# Fitting a minibinder to an acetyltransferase surface

The target is an acetyltransferase from Alphaproteobacteria, possibly a single domain of it: MASAETYRFRRALPSDLPMIRRWLRVPEVARWWGDPAEQIELITEDIELPEMATLIVSYRNRPFAFAQHYDAHQWPQPHLSHLPKGTRCIDAFIGAPDMMGCGHGKMFLRLLAQMLIDRGAPLVAIDPDPENVRARKSYEAAGFIGDTEYETGDGPCVLMQFKP

The starting design is a 63-residue minibinder: MVWVIYYNGKFYVAYDDGTVKEVSQEEYNKVAEEIYETQKLTKREFKHEWKYLKELLEELLKR

Folding the sequences together gives this model.
């Protein structure tokens, strides 16, 4: 698979914040990620936090998506407590509107999940809102499996897991 | 109140008196679920507490 030549991951930098802010204001992003003003403040802090890997995803050198990953036990939540030590959780969105609904989500998420497995994670998790049907279908196409719903401090979610 | 810290691959419990004890993952998860059951914290709220407790833990480990 020539994934590195098509999709590229890099750590987000403070210089990315204007672009990330524009993405957060896209209605489909805001609908699921929350208030753009609050979220940009949180992401600004996260960029400086080693425990929260914050990434910009590019397709053929064009930045289009945002991803974060962290240890499932780092900031514990009830739906993650039973997962094996070393499990990584992913949060992600496509920010570029013209790249939504084109199959990019499943591709970069499969690549990111496989990269984390290759680095030693026993499994990878993602926890979309149960009502986010587009995301759930994209995650299923990427290889994440699960339909168990949980109530969390952050609201309802579905736990979906990627195994090698 | 007790609290949980994951730091450098290790699980810790922190107590109100400022002491911190390394524990098993099983004990960490048990305490974490008890915190959730009483407080219903968001990930953001856990992250804020963790930042605070990380600094305390780092100072204690220097001693």
């Amino acid at each position: 698979m020539a994934s590195a030549e098509t999709y590229r991951f890099r750590r987000a930098l403070p210089s990315d914040l204007p672009m990330i802010r524009r993405w957060l204001r896209v209605p489909e992003v805001a609908r699921w990620w929350g208030d753009p003003a609050e979220q940009i403040e949180l992401i600004t802090e996260d960029i400086e936090l080693p425990e929260m890997a914050t990434l910009i995803v590019s397709y053929r050198n064009r930045p289009f998506a945002f991803a974060q990953h962290y240890d499932a036990h780092q900031w514990p939540q009830p739906h993650l407590s039973h997962l094996p030590k070393g499990t990584r959780c992913i949060d992600a969105f496509i920010g570029a509107p013209d790249m939504m609904g084109c199959g990019h989500g499943k591709m970069f998420l499969r690549l990111l999940a496989q990269m984390l497995i290759d680095r030693g994670a026993p499994l990878v998790a993602i926890d979309p809102d149960p009502e986010n049907v587009r995301a759930r279908k994209s995650y299923e196409a990427a290889g994440f499996i699960g339909d168990t719903e949980y109530e969390t401090g952050d609201g309802p979610c579905v736990l979906m897991q990627f195994k090698p | 109140m007790v609290w949980v810290i994951y730091y450098n691959g290790k699980f810790y419990v922190a107590y109100d008196d400022g002491t911190v004890k390394e524990v098993s993952q099983e004990e960490y998860n048990k305490v974490a679920e008890e915190i959730y059951e009483t407080q219903k914290l968001t990930k953001r709220e856990f992250k804020h507490e963790w930042k605070y407790l990380k600094e305390l833990l780092e100072e204690l480990l220097k001693r």

The site centres on a target loop that presents H73, Q74, W75, P76, Q77 and P78, then continues to S81 and K85. It is flanked by an acidic stretch carrying E45, D46 and E51, and by the segment from E151 to D154. The binder meets this surface with two strands, two helices and their loops.

Every binding outcome here comes from scoring a predicted structure, so neither structures nor outcomes are measured. Each variant is built from and compared with the best design so far, the incumbent.

## 1. V4->M

What does V4->M do in the binder's first strand? The modelled interface holds about level, and the starting design stays. Methionine rests on target P76 just as valine does, so its extra length finds no new steady partner.

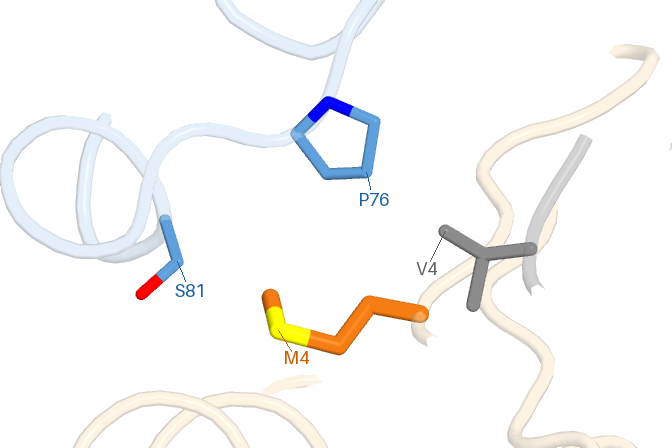
V4->M, with the old side chain in gray, the new one in orange, and target P76 and S81 in blue. Only one of the repeated predictions is pictured each time, with dashes for its possible hydrogen bonds; only those that persist from model to model count as bonds in the text.

## 2. Y6->F

How does Y6->F, on the same strand, fare? The modelled interface improves, and this variant becomes the incumbent. Phenylalanine gives up tyrosine's hydrogen bond to target D71 and, in this model, its contact with H73. It still lies against D71 and Q74 and keeps the backbone hydrogen bond to Q74. Perhaps the hydroxyl's bond does not repay the cost of taking polar groups out of water.

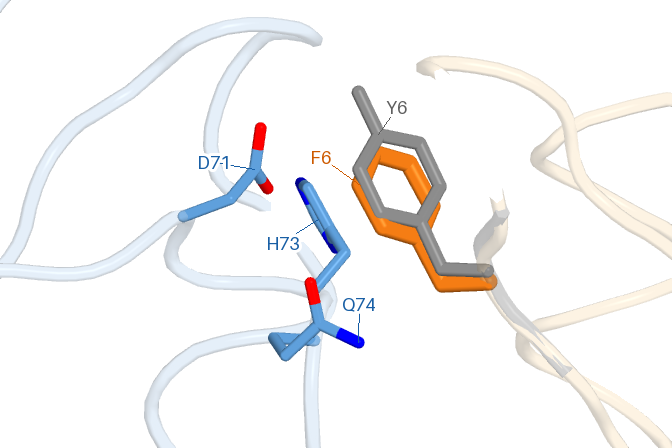
Y6->F beside target D71, H73 and Q74.

## 3. K43->L

What follows from K43->L at the start of the binder's second helix? The variant is a poorer predicted binder and is dropped. Lysine lays its carbon chain along target Y70 and W75, while its amine forms a hydrogen bond to Y70 and a salt bridge with D91. Leucine keeps only W75 and the backbone bond to D154, so the missing polar links are a likely cost in this setting.

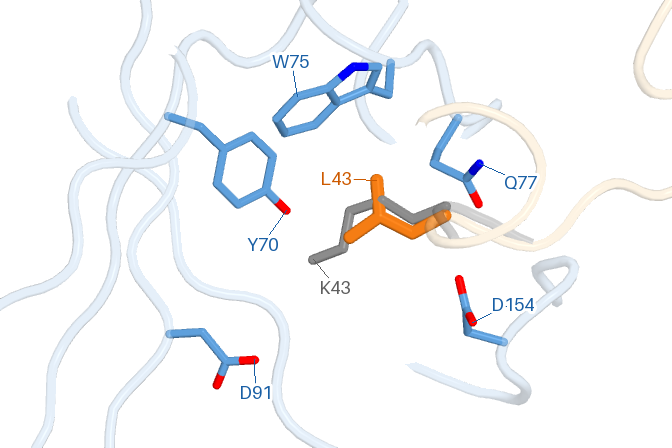
K43->L among target Y70, W75, Q77, D91 and D154.

## 4. K43->Y

What about a ring at that position, with K43->Y? The modelled interface deteriorates, so lysine stays. Tyrosine preserves the contacts with target W75 and D154, but its neutral hydroxyl replaces neither the bond to Y70 nor the charge pairing with D91.

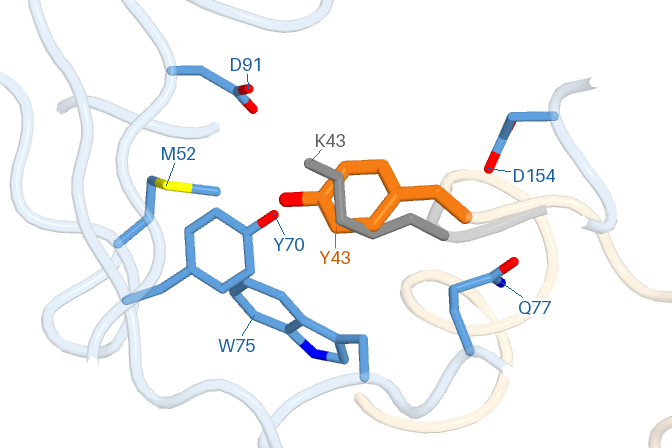
K43->Y with target Y70, W75, D91 and D154.

## 5. Q25->D, A32->L, K47->A, W50->T

How do Q25->D and A32->L in the first helix combine with K47->A and W50->T in the second? They give a far poorer predicted binder, which is discarded. Threonine cannot cover the patch of target L49, E51, Q74 and W75 that tryptophan spans. Binder position 47 loses its salt bridge to target D46, and position 25 its hydrogen bonds to H73 and L83. The new leucine reaches target P78, and the whole binder shifts. No single change can be assigned the blame.

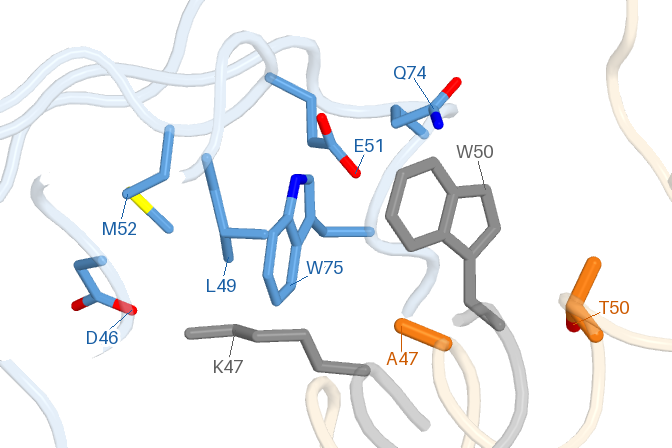
K47->A and W50->T facing target D46, L49, E51, Q74 and W75.

## 6. F46->L

What is the effect of F46->L in the second helix? It makes a better predicted binder and is carried forward. Leucine keeps phenylalanine's contacts with target W75 and P76 and adds Q77. A smaller, branched side chain may settle more easily against this loop, even though hydrogen bonds to target H73 and Q74 disappear elsewhere.

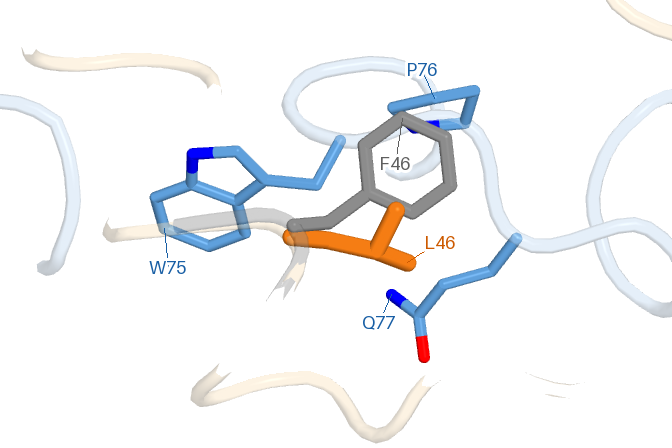
F46->L against target W75, P76 and Q77.

## 7. A32->W, K43->S, H48->Y, W50->K

What happens when the helices take A32->W, K43->S, H48->Y and W50->K? The modelled interface deteriorates sharply, and the incumbent stands. The variant cannot be placed reliably on the target, so its contacts are unknown. The changes remove the lysine that reaches target D91 and the tryptophan that covers E51 and W75, while adding bulk near P76 and E45. Any of these could contribute.

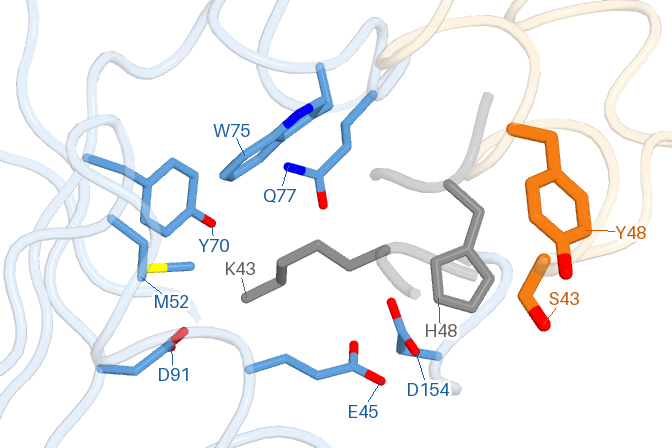
K43->S and H48->Y laid onto the earlier design's pose, near target E45, Y70, W75 and D91.

## 8. Y36->L

How does the design respond to Y36->L, late in the first helix? It becomes a poorer predicted binder, so tyrosine is retained. Leucine still touches target P76 and adds Q77, while binder T42 loses its contact with target G153. These contacts do not clearly explain the decline, though the longer tyrosine may better span the gap between the target's loops.

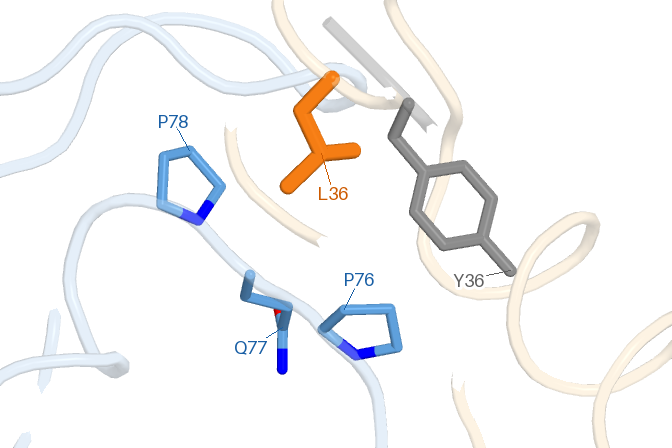
Y36->L beside target P76, Q77 and P78.

## 9. Q25->H, K40->Q, K43->R, K47->F

Where do Q25->H, K43->R and K47->F in the helices lead, together with K40->Q in the loop between them? The result is a much poorer predicted binder, and none is kept. Arginine retains lysine's partners and adds bonds to target Q77, H79 and D127, and histidine bonds to target H73. However, binder position 47 loses its salt bridge to target D46, and position 40 draws back from E151 and T152. A richer network at one position does not guarantee a better whole.

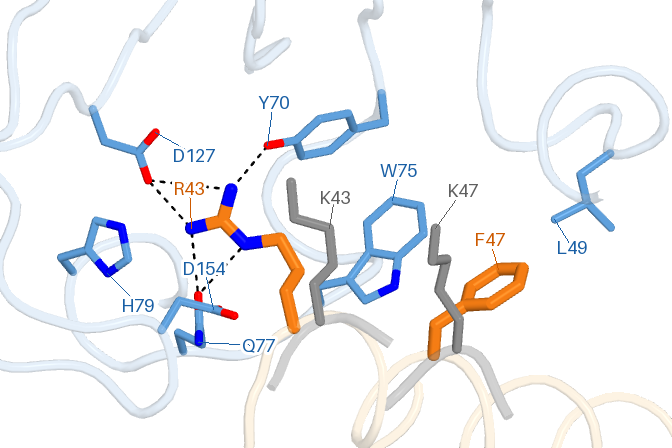
K43->R and K47->F with target L49, Y70, W75, Q77, H79 and D127.

## 10. S24->T

Does S24->T, just before the first helix, matter? The modelled interface is essentially unchanged, and serine stays. Neither side chain has a lasting contact with the target.

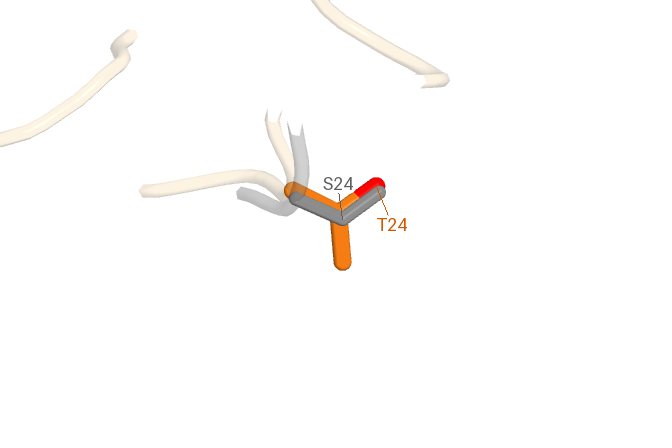
S24->T, with no target residue near enough to draw.

## 11. F6->Y, Y36->L, K40->G, K43->L

What comes of combining the reversal F6->Y with Y36->L, K40->G and K43->L? The modelled interface deteriorates, and the set is dropped. Tyrosine restores the hydrogen bond to target D71, but glycine has no side chain to lay against target E151 and T152, and binder L43 lacks the links to Y70 and D91. The direction agrees with the earlier single comparisons at positions 6, 36 and 43, leaving the glycine's own effect unknown.

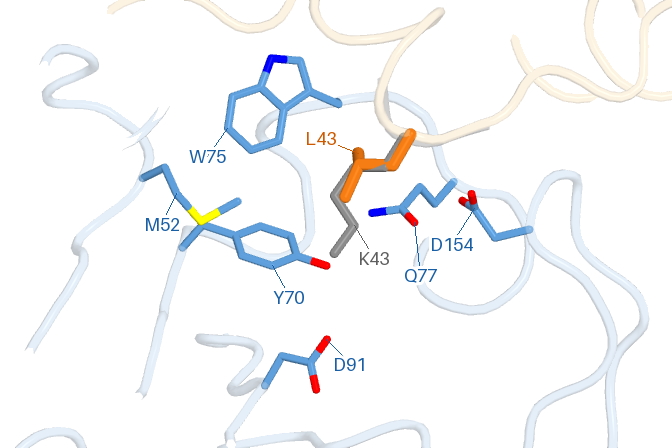
K43->L near target Y70, W75, Q77, D91 and D154.

## 12. F11->Y, Y36->L, Q39->Y, H48->E

How does F11->Y in the second strand fare alongside Y36->L, Q39->Y and H48->E in the helices? This is a far poorer predicted binder, so the incumbent remains. Binder Y11 gains a hydrogen bond to target H73, and Y39 finds no stable partner. The new glutamate sits close to target E45, where like charges should repel. That may add to the cost already seen for Y36->L, although this variant cannot separate the effects.

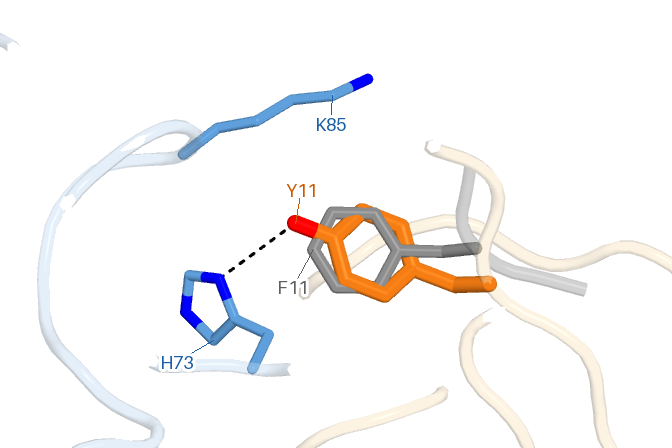
F11->Y with target H73 and K85.

## 13. T42->S

What does T42->S do in the loop between the helices? The variant is about as good a predicted binder as the incumbent, which stays. Without threonine's methyl group, the residue only grazes target G153 and D154, suggesting that this packing contributes little.

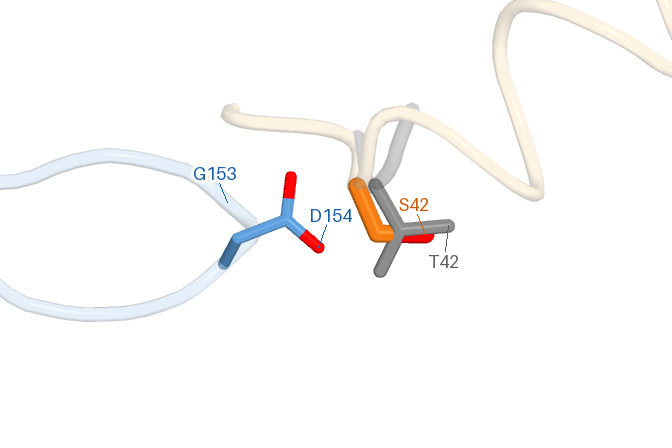
T42->S next to target G153 and D154.

## 14. F11->Y, V23->I, N29->A, K43->L

What if F11->Y and K43->L come with V23->I in a loop and N29->A in the first helix? The modelled interface improves, and all four changes enter the incumbent. Binder Y11 adds a hydrogen bond to target H73 while its ring stays against H73 and K85. Alanine still touches target S81 but gives up asparagine's bond to its backbone, and the isoleucine makes no steady contact.

Binder L43 lies against target W75 and Q77 and keeps its backbone bond to D154. Since K43->L alone is unfavorable in an earlier incumbent, either its companions outweigh its cost or the new surroundings, including binder L46, suit it better. The credit belongs to the set.

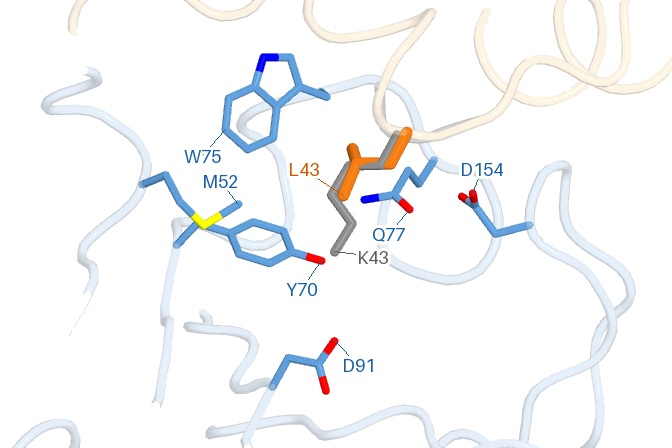
K43->L amid target M52, Y70, W75, Q77, D91 and D154.

## 15. Y28->N

How does Y28->N in the first helix turn out? A poorer predicted binder results, and tyrosine stays. Its ring rests on target P76 and S81 while its hydroxyl bonds to the backbone of H73. Asparagine merely brushes S81, and although it can form hydrogen bonds, it appears too short to do so here.

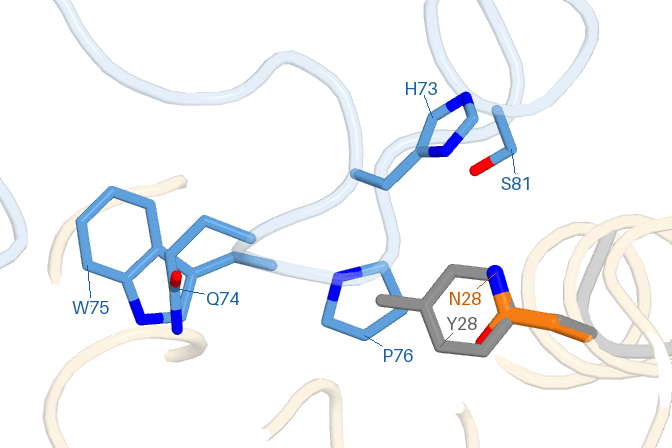
Y28->N facing target H73, P76 and S81.

## 16. F6->L, Q25->Y, L43->Y, K51->S

What is the joint effect of F6->L in the first strand and Q25->Y, L43->Y and K51->S in the helices? The modelled interface deteriorates greatly, and nothing is carried forward. Binder Y43 reaches target L42, D46 and M52, with a hydrogen bond to D46, but leaves Q77. Meanwhile binder positions 6, 9, 28 and 29 lose target Q74, K85, P76 and S81, respectively. A looser fit along the central loop may outweigh the new contacts.

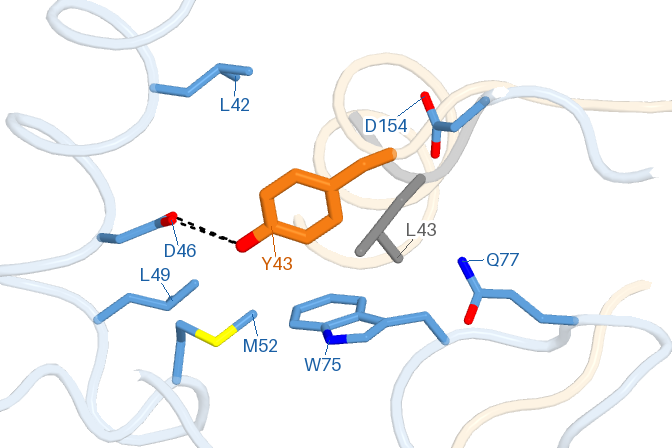
L43->Y among target L42, D46, M52, W75 and Q77.

## 17. G9->Q, A32->K, T42->R, W50->R

What do the loop changes G9->Q and T42->R yield with the helix changes A32->K and W50->R? They yield a much poorer predicted binder, which is set aside. No trustworthy placement emerges, so new contacts cannot explain the result. In the incumbent, binder G9 bonds through its backbone to target K85, A32 meets P76, T42 meets D154, and W50 covers E51, Q74 and W75. Long polar or charged side chains may suit some of these places badly, despite the acidic residues nearby.

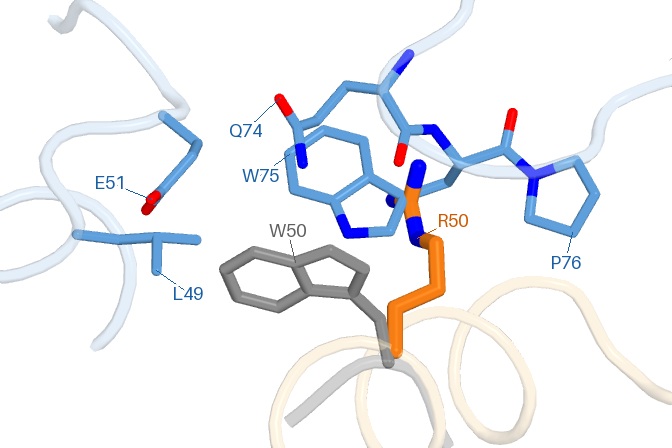
W50->R laid onto the earlier design's pose, with target L49, E51, Q74, W75 and P76.

## 18. D16->P

Does D16->P in a binder loop make a difference? The modelled interface stays much the same, and aspartate is retained. Neither residue steadily engages the target, and the loop seems to tolerate proline's stiffer backbone.

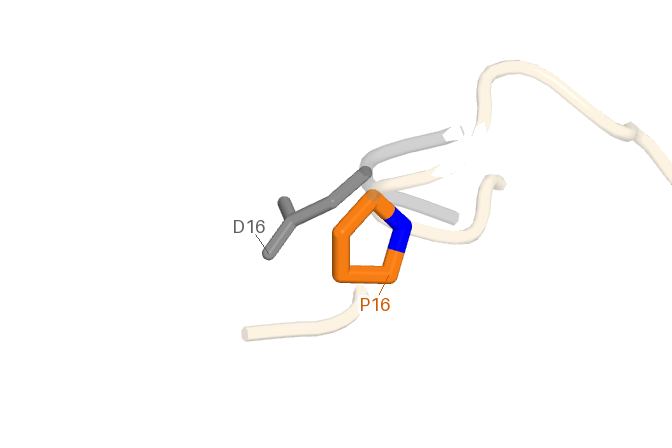
D16->P, with no target residue within drawing range.

## What the predictions favor

The best design is variant 14, a far better predicted binder than the start, with a confidently modelled interface. It carries Y6->F, F11->Y, V23->I, N29->A, K43->L and F46->L.

Its sequence is: MVWVIFYNGKYYVAYDDGTVKEISQEEYAKVAEEIYETQKLTLRELKHEWKYLKELLEELLKR

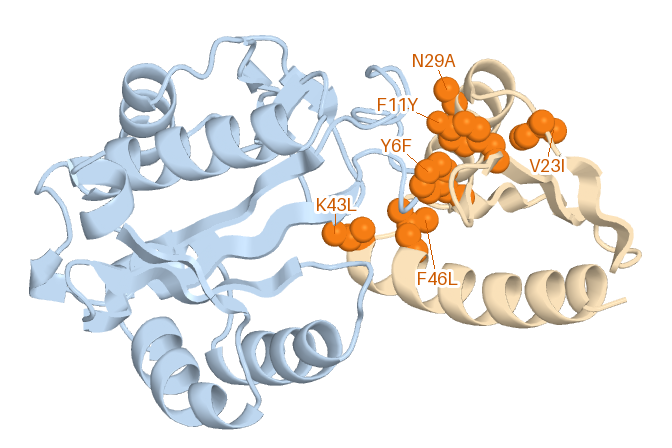
The whole final complex, with the target pale blue, the binder pale orange, and side chains that differ from the start as orange spheres.

The predictions favor a binder that fits closely around the target loop from H73 to K85. Single changes support phenylalanine over tyrosine at binder position 6, against target D71 and Q74, and leucine over phenylalanine at 46, against P76. They also support tyrosines at binder positions 28 and 36, which in the final model combine ring packing with hydrogen bonds to the target backbone at H73 and E151.

Other preferences are less certain because they rest on grouped changes. Binder W50 offers a broad ring to target E51, Q74 and W75, and every variant replacing it is a far poorer predicted binder. Binder K47 supplies a positive charge for target D46, while Y11 and Q25 offer hydrogen bonds to the central loop. Position 43 depends on context: lysine beats leucine and tyrosine in single comparisons, yet the best design has leucine against target W75 and Q77.

The predictions argue against shortening binder Y28 or Y36. More tentatively, they disfavor replacing W50, removing the charge at 47, enlarging A32 beside target P76, and placing an acid at position 48 next to target E45.